Edits to a nanobody designed against an Actinoplanes anti-sigma factor antagonist

The starting design is a 126-residue nanobody (VHH) that lays its CDR2 along the N-terminal strand of the target, an anti-sigma factor antagonist from Actinoplanes, and reaches across to a neighbouring helix. All structures and outcomes here are computed from models of the interface rather than measured.

Target sequence: MIELSAGPAGVTRVSVTGEIDMDSSDELAAALRDAAERAGTRTVVVDFAGVTFCDSSGIRVLDEAYALTARRRIALQLVRVQPQVRRVLEIVGMTALLTHA

Starting design: EVQLLESGGGLVQAGDSLRLSCAASGRTLNDYHVGWFRQAPGKEREFVAAIRWSGNIRYYADSVKGRFTISRDNAKNTVYLQMNSLKPEDTAIYYCAAVDVRNGGPMYYPSDVDYWGQGTQVTVSS

Predicted starting complex, target first:
């Protein structure tokens, strides 16, 4: 389950719930693209409070989203990352996304 | 071609809840992103909420996040907008909107919409 909302000051929020794996990662990719393509977006804040698991397919989606947002001069941030998911992201070197987690 | 018919509008008091329905005919909603826009007197039509064809991605205007919930029942060919904690500023005509998944992306602006319903009035008194 993914919910997007427009916030003030050019923030688009993406709230994600459930497991991110090969069956769900395409939807996460679509949601992050939609957020980055919304007119006026300067920052995409992805709320991971409901994300209990994230495998290599989810990591690839996040890496591609980071590249996409960087090309558009949009900041991409993860917040409220659960410890087990945070550990995986740190191991693979995605600390730039975790500045505000 | 899909035809959209809204229902469930009415007059309520602040703090009340309403559920709007958008029933589709002519085509199944399986191939559409569906959403709601609203227009208050003297204002432009504004985005409220949308749901992708799969039901797994939902979009909300910041002003309604946490109070409104969009859902779809493809077996009934219907989309719902549950509106809780209604405020006088929610007073508007609410329009169901659809975008063919093959023709469009996210539904943020009236110009993105392929098909409109006729609208249903929601009035929230204080």
């Amino acid at each position: 389950m993914i919910e997007l909302s427009a916030g003030p000051a050019g923030v688009t929020r993406v709230s994600v719930t459930g497991e991110i794996d090969m069956d769900s990662s395409d939807e996460l990719a679509a949601a992050l693209r939609d957020a980055a393509e919304r007119a006026g977006t300067r920052t995409v804040v992805v709320d991971f409070a409901g994300v209990t698991f994230c495998d290599s397919s989810g990591i690839r989606v996040l890496d591609e989203a980071y590249a996409l947002t960087a090309r558009r001069r949009i900041a991409l941030q993860l917040v409220r990352v659960q410890p087990q998911v945070r550990r995986v992201l740190e191991i693979v070197g995605m600390t730039a996304l975790l500045t505000h987690a | 071609e899909v035809q959209l018919l809204e229902s469930g509008g009415g007059l309520v008091q602040a703090g009340d809840s309403l559920r709007l329905s958008c029933a589709a005919s002519g085509r199944t909603l399986n191939d559409y992103h569906v959403g709601w826009f609203r227009q208050a007197p003297g204002k432009e039509r504004e985005f409220v909420a949308a749901i992708r064809w799969s039901g797994n991605i939902r979009y909300y205007a910041d002003s309604v996040k946490g109070r409104f919930t969009i859902s779809r029942d493809n077996a009934k060919n219907t989309v719902y907008l549950q509106m809780n904690s209604l405020k006088p500023e929610d007073t508007a005509i609410y329009y169901c909107a659809a975008v063919d998944v093959r023709n469009g992306g996210p539904m943020y602006y009236p110009s993105d919409v392929d098909y409109w319903g006729q609208g249903t009035q929601v009035t929230v008194s204080s």

Numbering is sequential along each chain and follows no antibody scheme. Binder Asn56, Arg58, Tyr60 and Asp62 pair backbone to backbone with the target strand at Ile2, Leu4 and Ala6. Binder Ile57 lies between strand and helix, while Arg52, Tyr59, Pro106 and Tyr108 surround target Asp34 on the helix. Each mutant is built from and compared with the reference, the best design so far.

1. Asn56Arg/Tyr59Arg replaces residues that hydrogen-bond to target Glu27 and Asp34, respectively. The mutant is predicted to bind far more weakly than the reference. Its placement on the target is uncertain, so new contacts cannot be assigned. Arginine can pair with acids, but adding positive charge near them appears insufficient here.

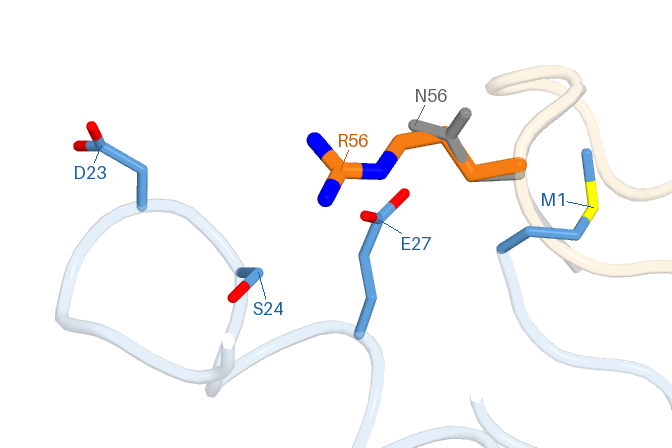
Asn56Arg laid onto the reference pose, with the old side chain gray, the new one orange and target Met1, Asp23, Ser24 and Glu27 blue. The close-ups each come from a single predicted structure, whose polar contacts are dashed; only those that persist from model to model count as bonds in the text.

2. Asn56Tyr/Tyr108Phe alters the asparagine at target Glu27 and a tyrosine that touches target Arg38 and hydrogen-bonds to the Asp34 backbone. The computed outcome for binding is a large decline. No reliable arrangement emerges, and the two edits cannot be judged separately.

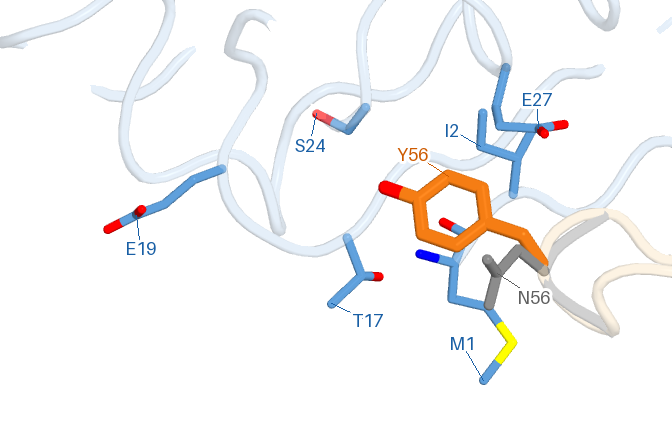
Asn56Tyr with nearby target residues, including Met1, Ile2 and Glu27.

3. Gly55Ser/Asn56Thr/Pro106Ile changes a glycine without a steady partner, the asparagine at target Glu27 and the proline against target Asp34. The mutant is dropped, as it is expected to bind worse. Its position is unresolved. Glycine and proline both influence backbone shape, so altered loop geometry is one possible cause.

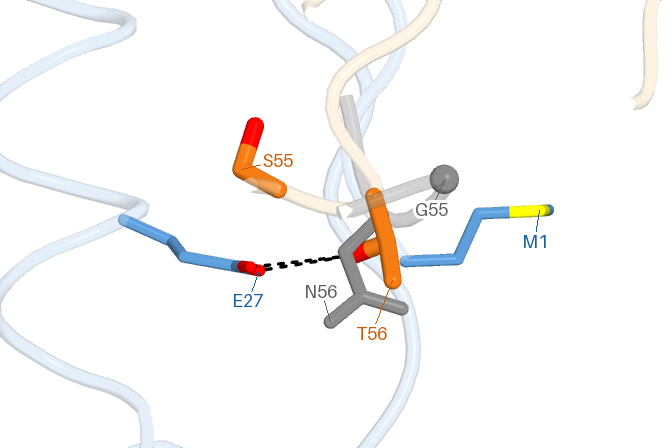
Gly55Ser and Asn56Thr beside target Met1 and Glu27.

4. Gly55Asp/Ile57Val/Tyr108His edits the same glycine, the isoleucine resting on target Ile2, Glu27 and Ala31, and the tyrosine at target Arg38. Much weaker binding is predicted, with no dependable pose. Valine may underfill the space between strand and helix, and aspartate may be repelled by the acidic helix, but neither effect is isolated.

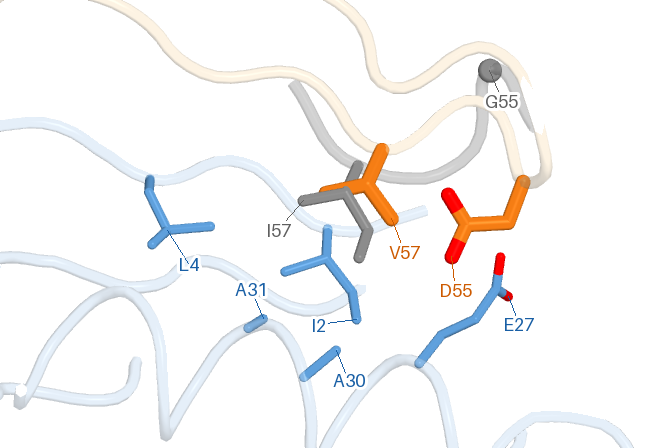
Gly55Asp and Ile57Val laid onto the reference pose, with target Ile2, Leu4, Glu27, Ala30 and Ala31.

5. Ser54Ala/Pro106Leu replaces a serine hydrogen-bonded to target Glu27 and the proline against target Asp34. The modelled result is a steep decline in binding. The complex is too uncertain to supply an explanation, although losing proline could loosen CDR3.

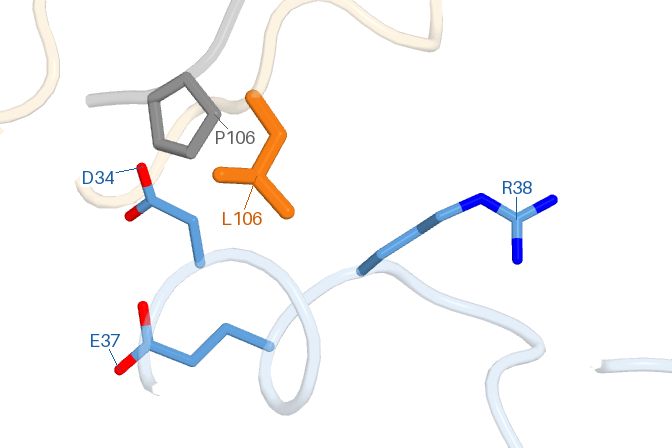
Pro106Leu with target Asp34, Glu37 and Arg38.

6. Arg52Asp/Pro106Thr/Tyr108Phe changes residues gathered around target Asp34, including its salt-bridge partner, binder Arg52. The mutant is set aside, with far worse predicted binding and no settled placement. An acid at position 52 would plausibly turn attraction into repulsion, though the other edits may contribute.

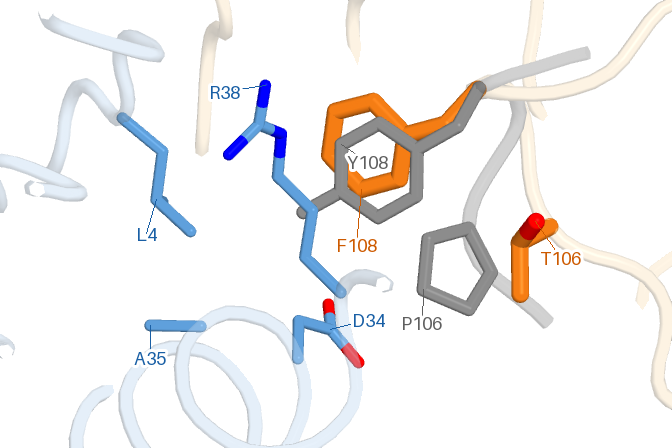
Pro106Thr and Tyr108Phe laid onto the reference pose, with target Leu4, Asp34, Ala35 and Arg38.

7. Gly55Tyr/Arg58Leu replaces the unengaged glycine and an arginine that touches target Met1 and forms a salt bridge with Glu3. The mutant is predicted to bind more strongly and becomes the reference. Tyr55 lies against target Asp26, Glu27 and Ala30, while Leu58 gives up the salt bridge but keeps the packing and backbone pairing. Binder Ile57 gains target Ala30, and Ser54 and Asn56 lose their original hydrogen bonds to target Glu27. Covering the helix with a ring may outweigh those losses, but the edits share the credit.

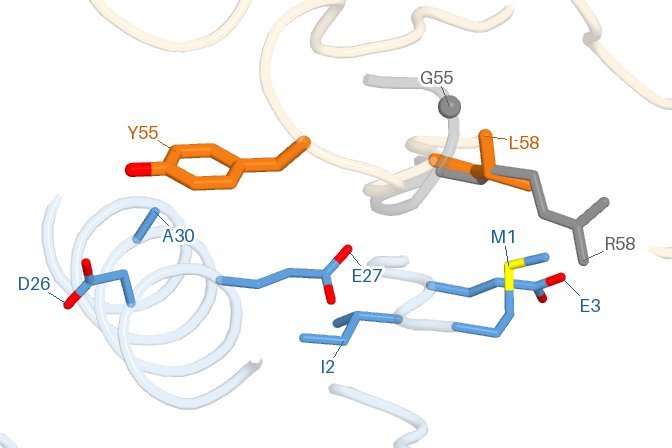
Gly55Tyr and Arg58Leu with target Met1, Ile2, Glu3, Asp26, Glu27 and Ala30.

8. Ile57Tyr/Tyr109Ile alters the isoleucine seated among target Ile2, Glu27, Ala30 and Ala31, and a tyrosine touching target Ala39. Computed binding falls sharply. The model offers no trustworthy contacts, but a rigid ring may be too bulky for the space Ile57 occupies.

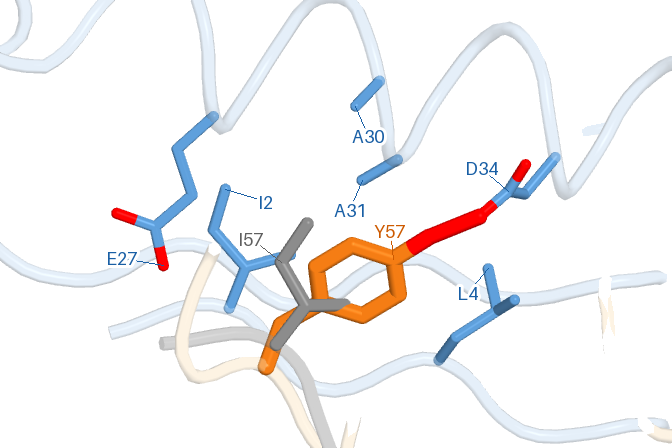
Ile57Tyr among target Ile2, Leu4, Glu27, Ala30, Ala31 and Asp34.

9. His33Tyr/Val99Gln/Asp112Asn edits one CDR1 and two CDR3 residues, none in steady contact with the target. The mutant is kept as the new reference, with far better predicted binding. Tyr33 rests against target Asp34 and hydrogen-bonds to it, and binder Pro106 gains contact with target Glu37. Tyrosine's longer reach is the likeliest explanation, although Gln99 and Asn112, still without steady contacts, could act indirectly.

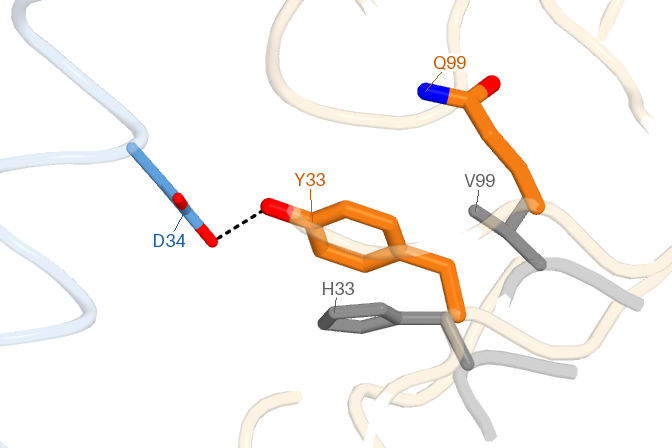
His33Tyr and Val99Gln shown with target Asp34.

10. Ile57Met/Tyr59Leu changes the isoleucine between strand and helix and the tyrosine spanning target Leu4 and Asp34. Weaker binding than the reference is expected. Met57 retains the isoleucine's partners and adds Leu4, but Leu59 no longer reaches Asp34, and binder Tyr60 loses its backbone bond to Leu4. New CDR3 contacts with target Leu4, Ser5 and Arg38 apparently fail to compensate.

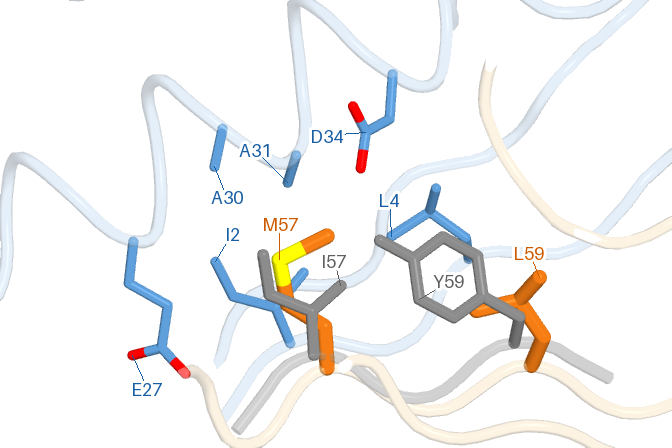
Ile57Met and Tyr59Leu with target residues including Ile2, Leu4 and Asp34.

11. Ile57Val/Tyr59Phe/Gly105Ser alters the same pair and a glycine that grazes target Glu37. The predicted outcome is a large loss of binding. Val57 holds only target Ala31, Phe59 touches Leu4 and Asp34 without the hydrogen bond, and Ser105 remains peripheral. Removing a methyl group and a hydroxyl probably costs both close packing and a polar anchor.

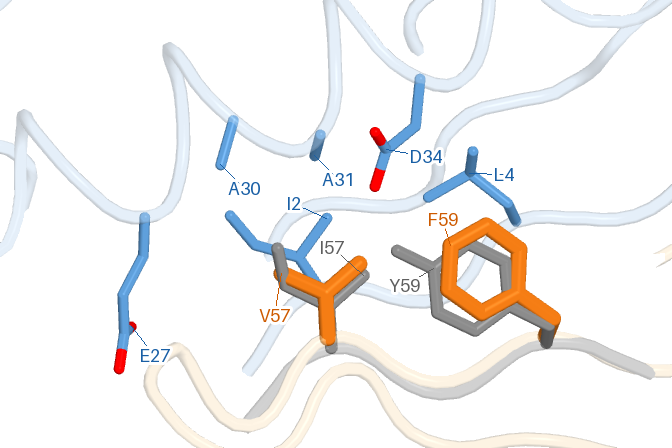
Ile57Val and Tyr59Phe with target residues including Leu4, Ala31 and Asp34.

12. Tyr33Asn/Arg52Ser/Leu58Lys replaces hydrogen-bond and salt-bridge partners of target Asp34, along with the leucine against target Glu3. The mutant is discarded, being modelled to bind far worse. It cannot be placed reliably, but asparagine and serine are probably too short to reach Asp34.

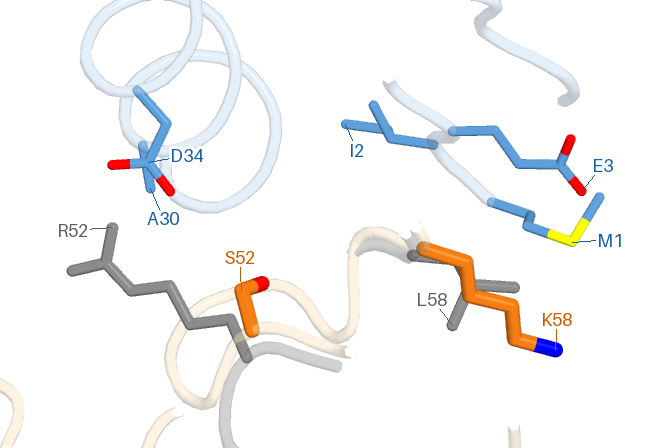
Arg52Ser and Leu58Lys laid onto the reference pose, with target Met1, Ile2, Glu3, Ala30 and Asp34.

13. Tyr33Asn/Asn56Arg changes the CDR1 tyrosine at target Asp34 and an asparagine whose backbone now hydrogen-bonds to target Glu27. The mutant is expected to bind much more weakly, and its geometry is uncertain. Loss of the tyrosine's contact is a plausible cause, though arginine at 56 may also fit poorly.

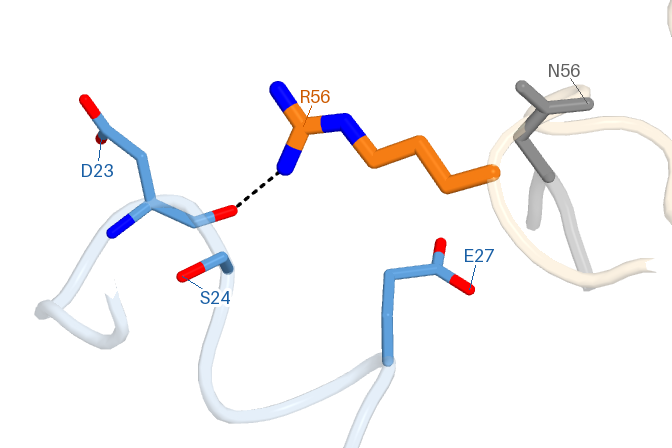
Asn56Arg near target Asp23, Ser24 and Glu27.

14. Asn56Met/Leu58Asn/Tyr109Gln edits residues that meet target Glu27, Glu3 and Ala39, respectively. The result is a marked decline in computed binding. Met56 and Asn58 both pair with the target strand through their backbones, but Asn58 loses the contact with Glu3, and Gln109 has no steady partner. This suggests that backbone pairing needs support from side-chain packing.

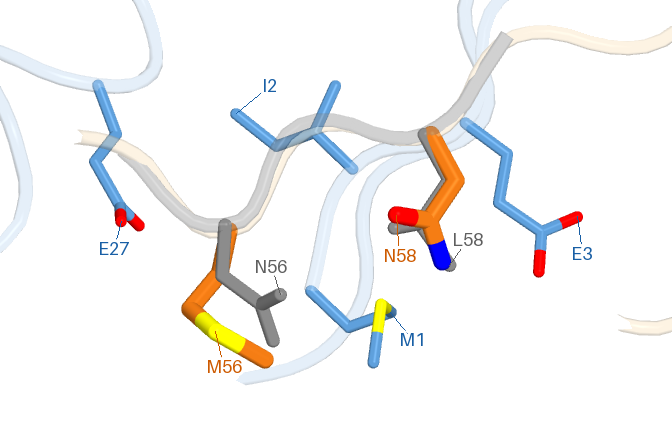
Asn56Met and Leu58Asn with target Met1, Ile2, Glu3 and Glu27.

15. Tyr33Asn/Tyr55Gly/Leu58Lys replaces the ring at target Asp34, the ring over Asp26, Glu27 and Ala30, and the leucine at Glu3. The mutant is dropped for far worse predicted binding. Asn33 disengages, Gly55 only brushes target Met1, and Lys58 forms no salt bridge with Glu3. Binder Ser54 and Asn56 recover their bonds to target Glu27, but Ile57 and Pro106 lose helix contacts. Reduced coverage of the helix probably dominates.

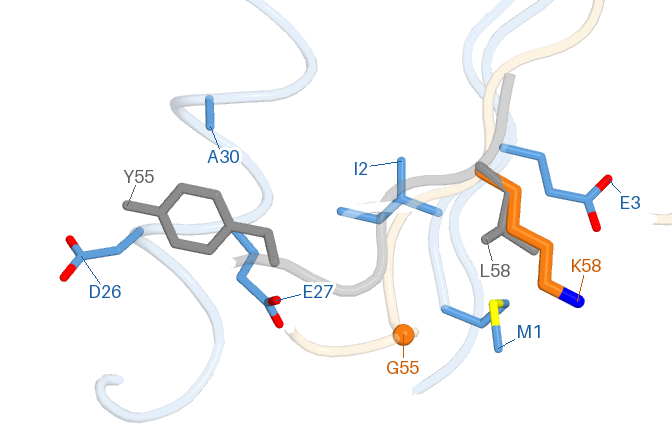
Tyr55Gly and Leu58Lys with target Met1, Ile2, Glu3, Asp26, Glu27 and Ala30.

16. Arg52Asn/Leu58Lys changes the arginine paired with target Asp34 and the leucine against target Glu3. Far weaker binding than the reference is predicted. Asn52 makes no lasting contact, Lys58 keeps only its backbone bonds, and binder Pro106 leaves target Glu37. The missing salt bridge and the reduced packing may both matter.

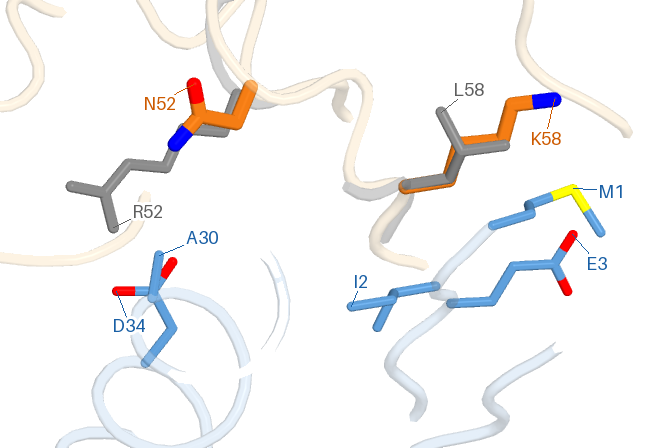
Arg52Asn and Leu58Lys with target residues including Glu3, Ala30 and Asp34.

17. Arg52Tyr/Tyr59His alters that arginine and the tyrosine spanning target Leu4 and Asp34. Modelled binding declines steeply. His59 preserves the tyrosine's contacts, including the hydrogen bond, whereas Tyr52 only skims target Ala30 and Asp34, and binder Ile57 loses target Ile2. The contacts point to the lost charge pair, though its effect is not isolated.

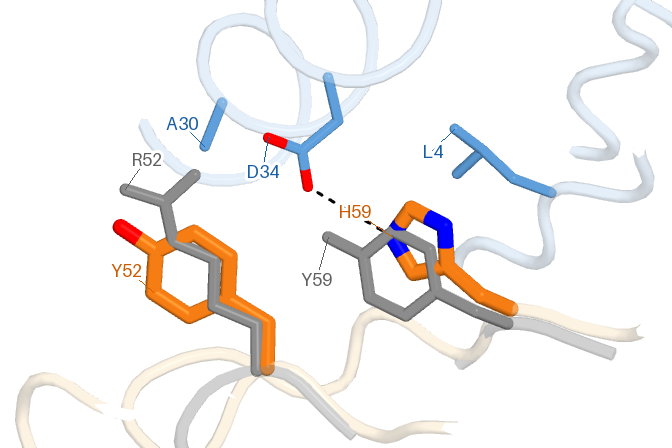
Arg52Tyr and Tyr59His with target Leu4, Ala30 and Asp34.

18. Ser54Asn/Tyr108Phe replaces a serine that now lacks a steady partner and a tyrosine resting on target Arg38. The mutant is kept as the reference, being predicted to bind better. Asn54 stays unengaged, Phe108 retains Arg38, and neighbouring binder Tyr109 gains both packing and a hydrogen bond with that arginine. The hydroxyl at 108 seems dispensable here, and CDR3 may settle more favourably, but neither edit can be credited alone.

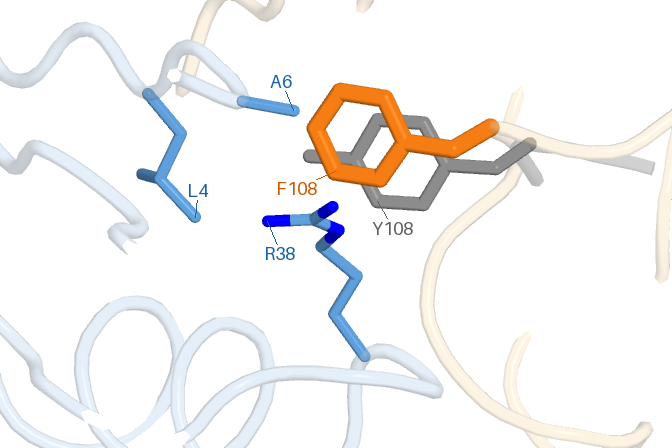
Tyr108Phe with target Leu4, Ala6 and Arg38.

The best design overall is mutant 18, which carries His33Tyr/Ser54Asn/Gly55Tyr/Arg58Leu/Val99Gln/Tyr108Phe/Asp112Asn. It is predicted to bind far better than the starting design, and its interface is modelled with confidence.

Final design: EVQLLESGGGLVQAGDSLRLSCAASGRTLNDYYVGWFRQAPGKEREFVAAIRWNYNILYYADSVKGRFTISRDNAKNTVYLQMNSLKPEDTAIYYCAAQDVRNGGPMFYPSNVDYWGQGTQVTVSS

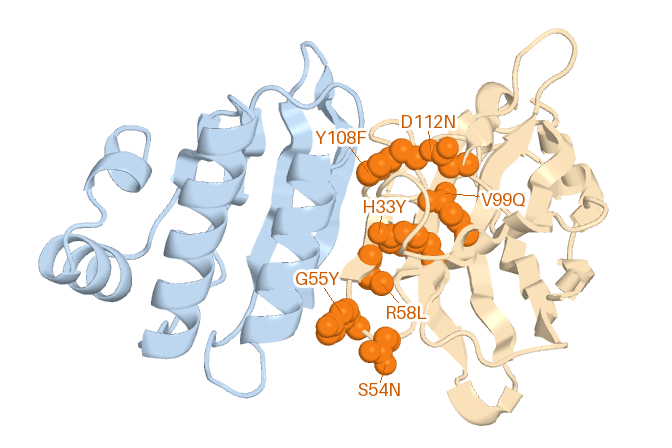
The final complex, with the target pale blue, the binder pale orange and side chains that differ from the start as orange spheres.

The predictions favour a binder that pairs with the target's N-terminal strand while enclosing Asp34 on the helix. That aspartate is best served by arginine at binder position 52 for a salt bridge, tyrosines at 33 and 59 for hydrogen bonds and packing, and proline at 106 alongside. The backbones of binder 58 and 60 hold the strand, with leucine at 58 lying against target Glu3. Isoleucine at 57 fills the space between strand and helix, and tyrosine at 55 covers target Asp26, Glu27 and Ala30. Phenylalanine at 108 and tyrosine at 109 engage the target loop around Arg38.

The predictions disfavour removing partners of target Asp34, putting valine or tyrosine at binder 57, and replacing Asn56 or Pro106. Although the site is acidic, every mutant that introduces arginine or lysine at 56, 58 or 59 fares far worse. Because all edits come in combinations, these preferences are inferences, but together they favour well-placed hydrogen bonds and close packing over added charge.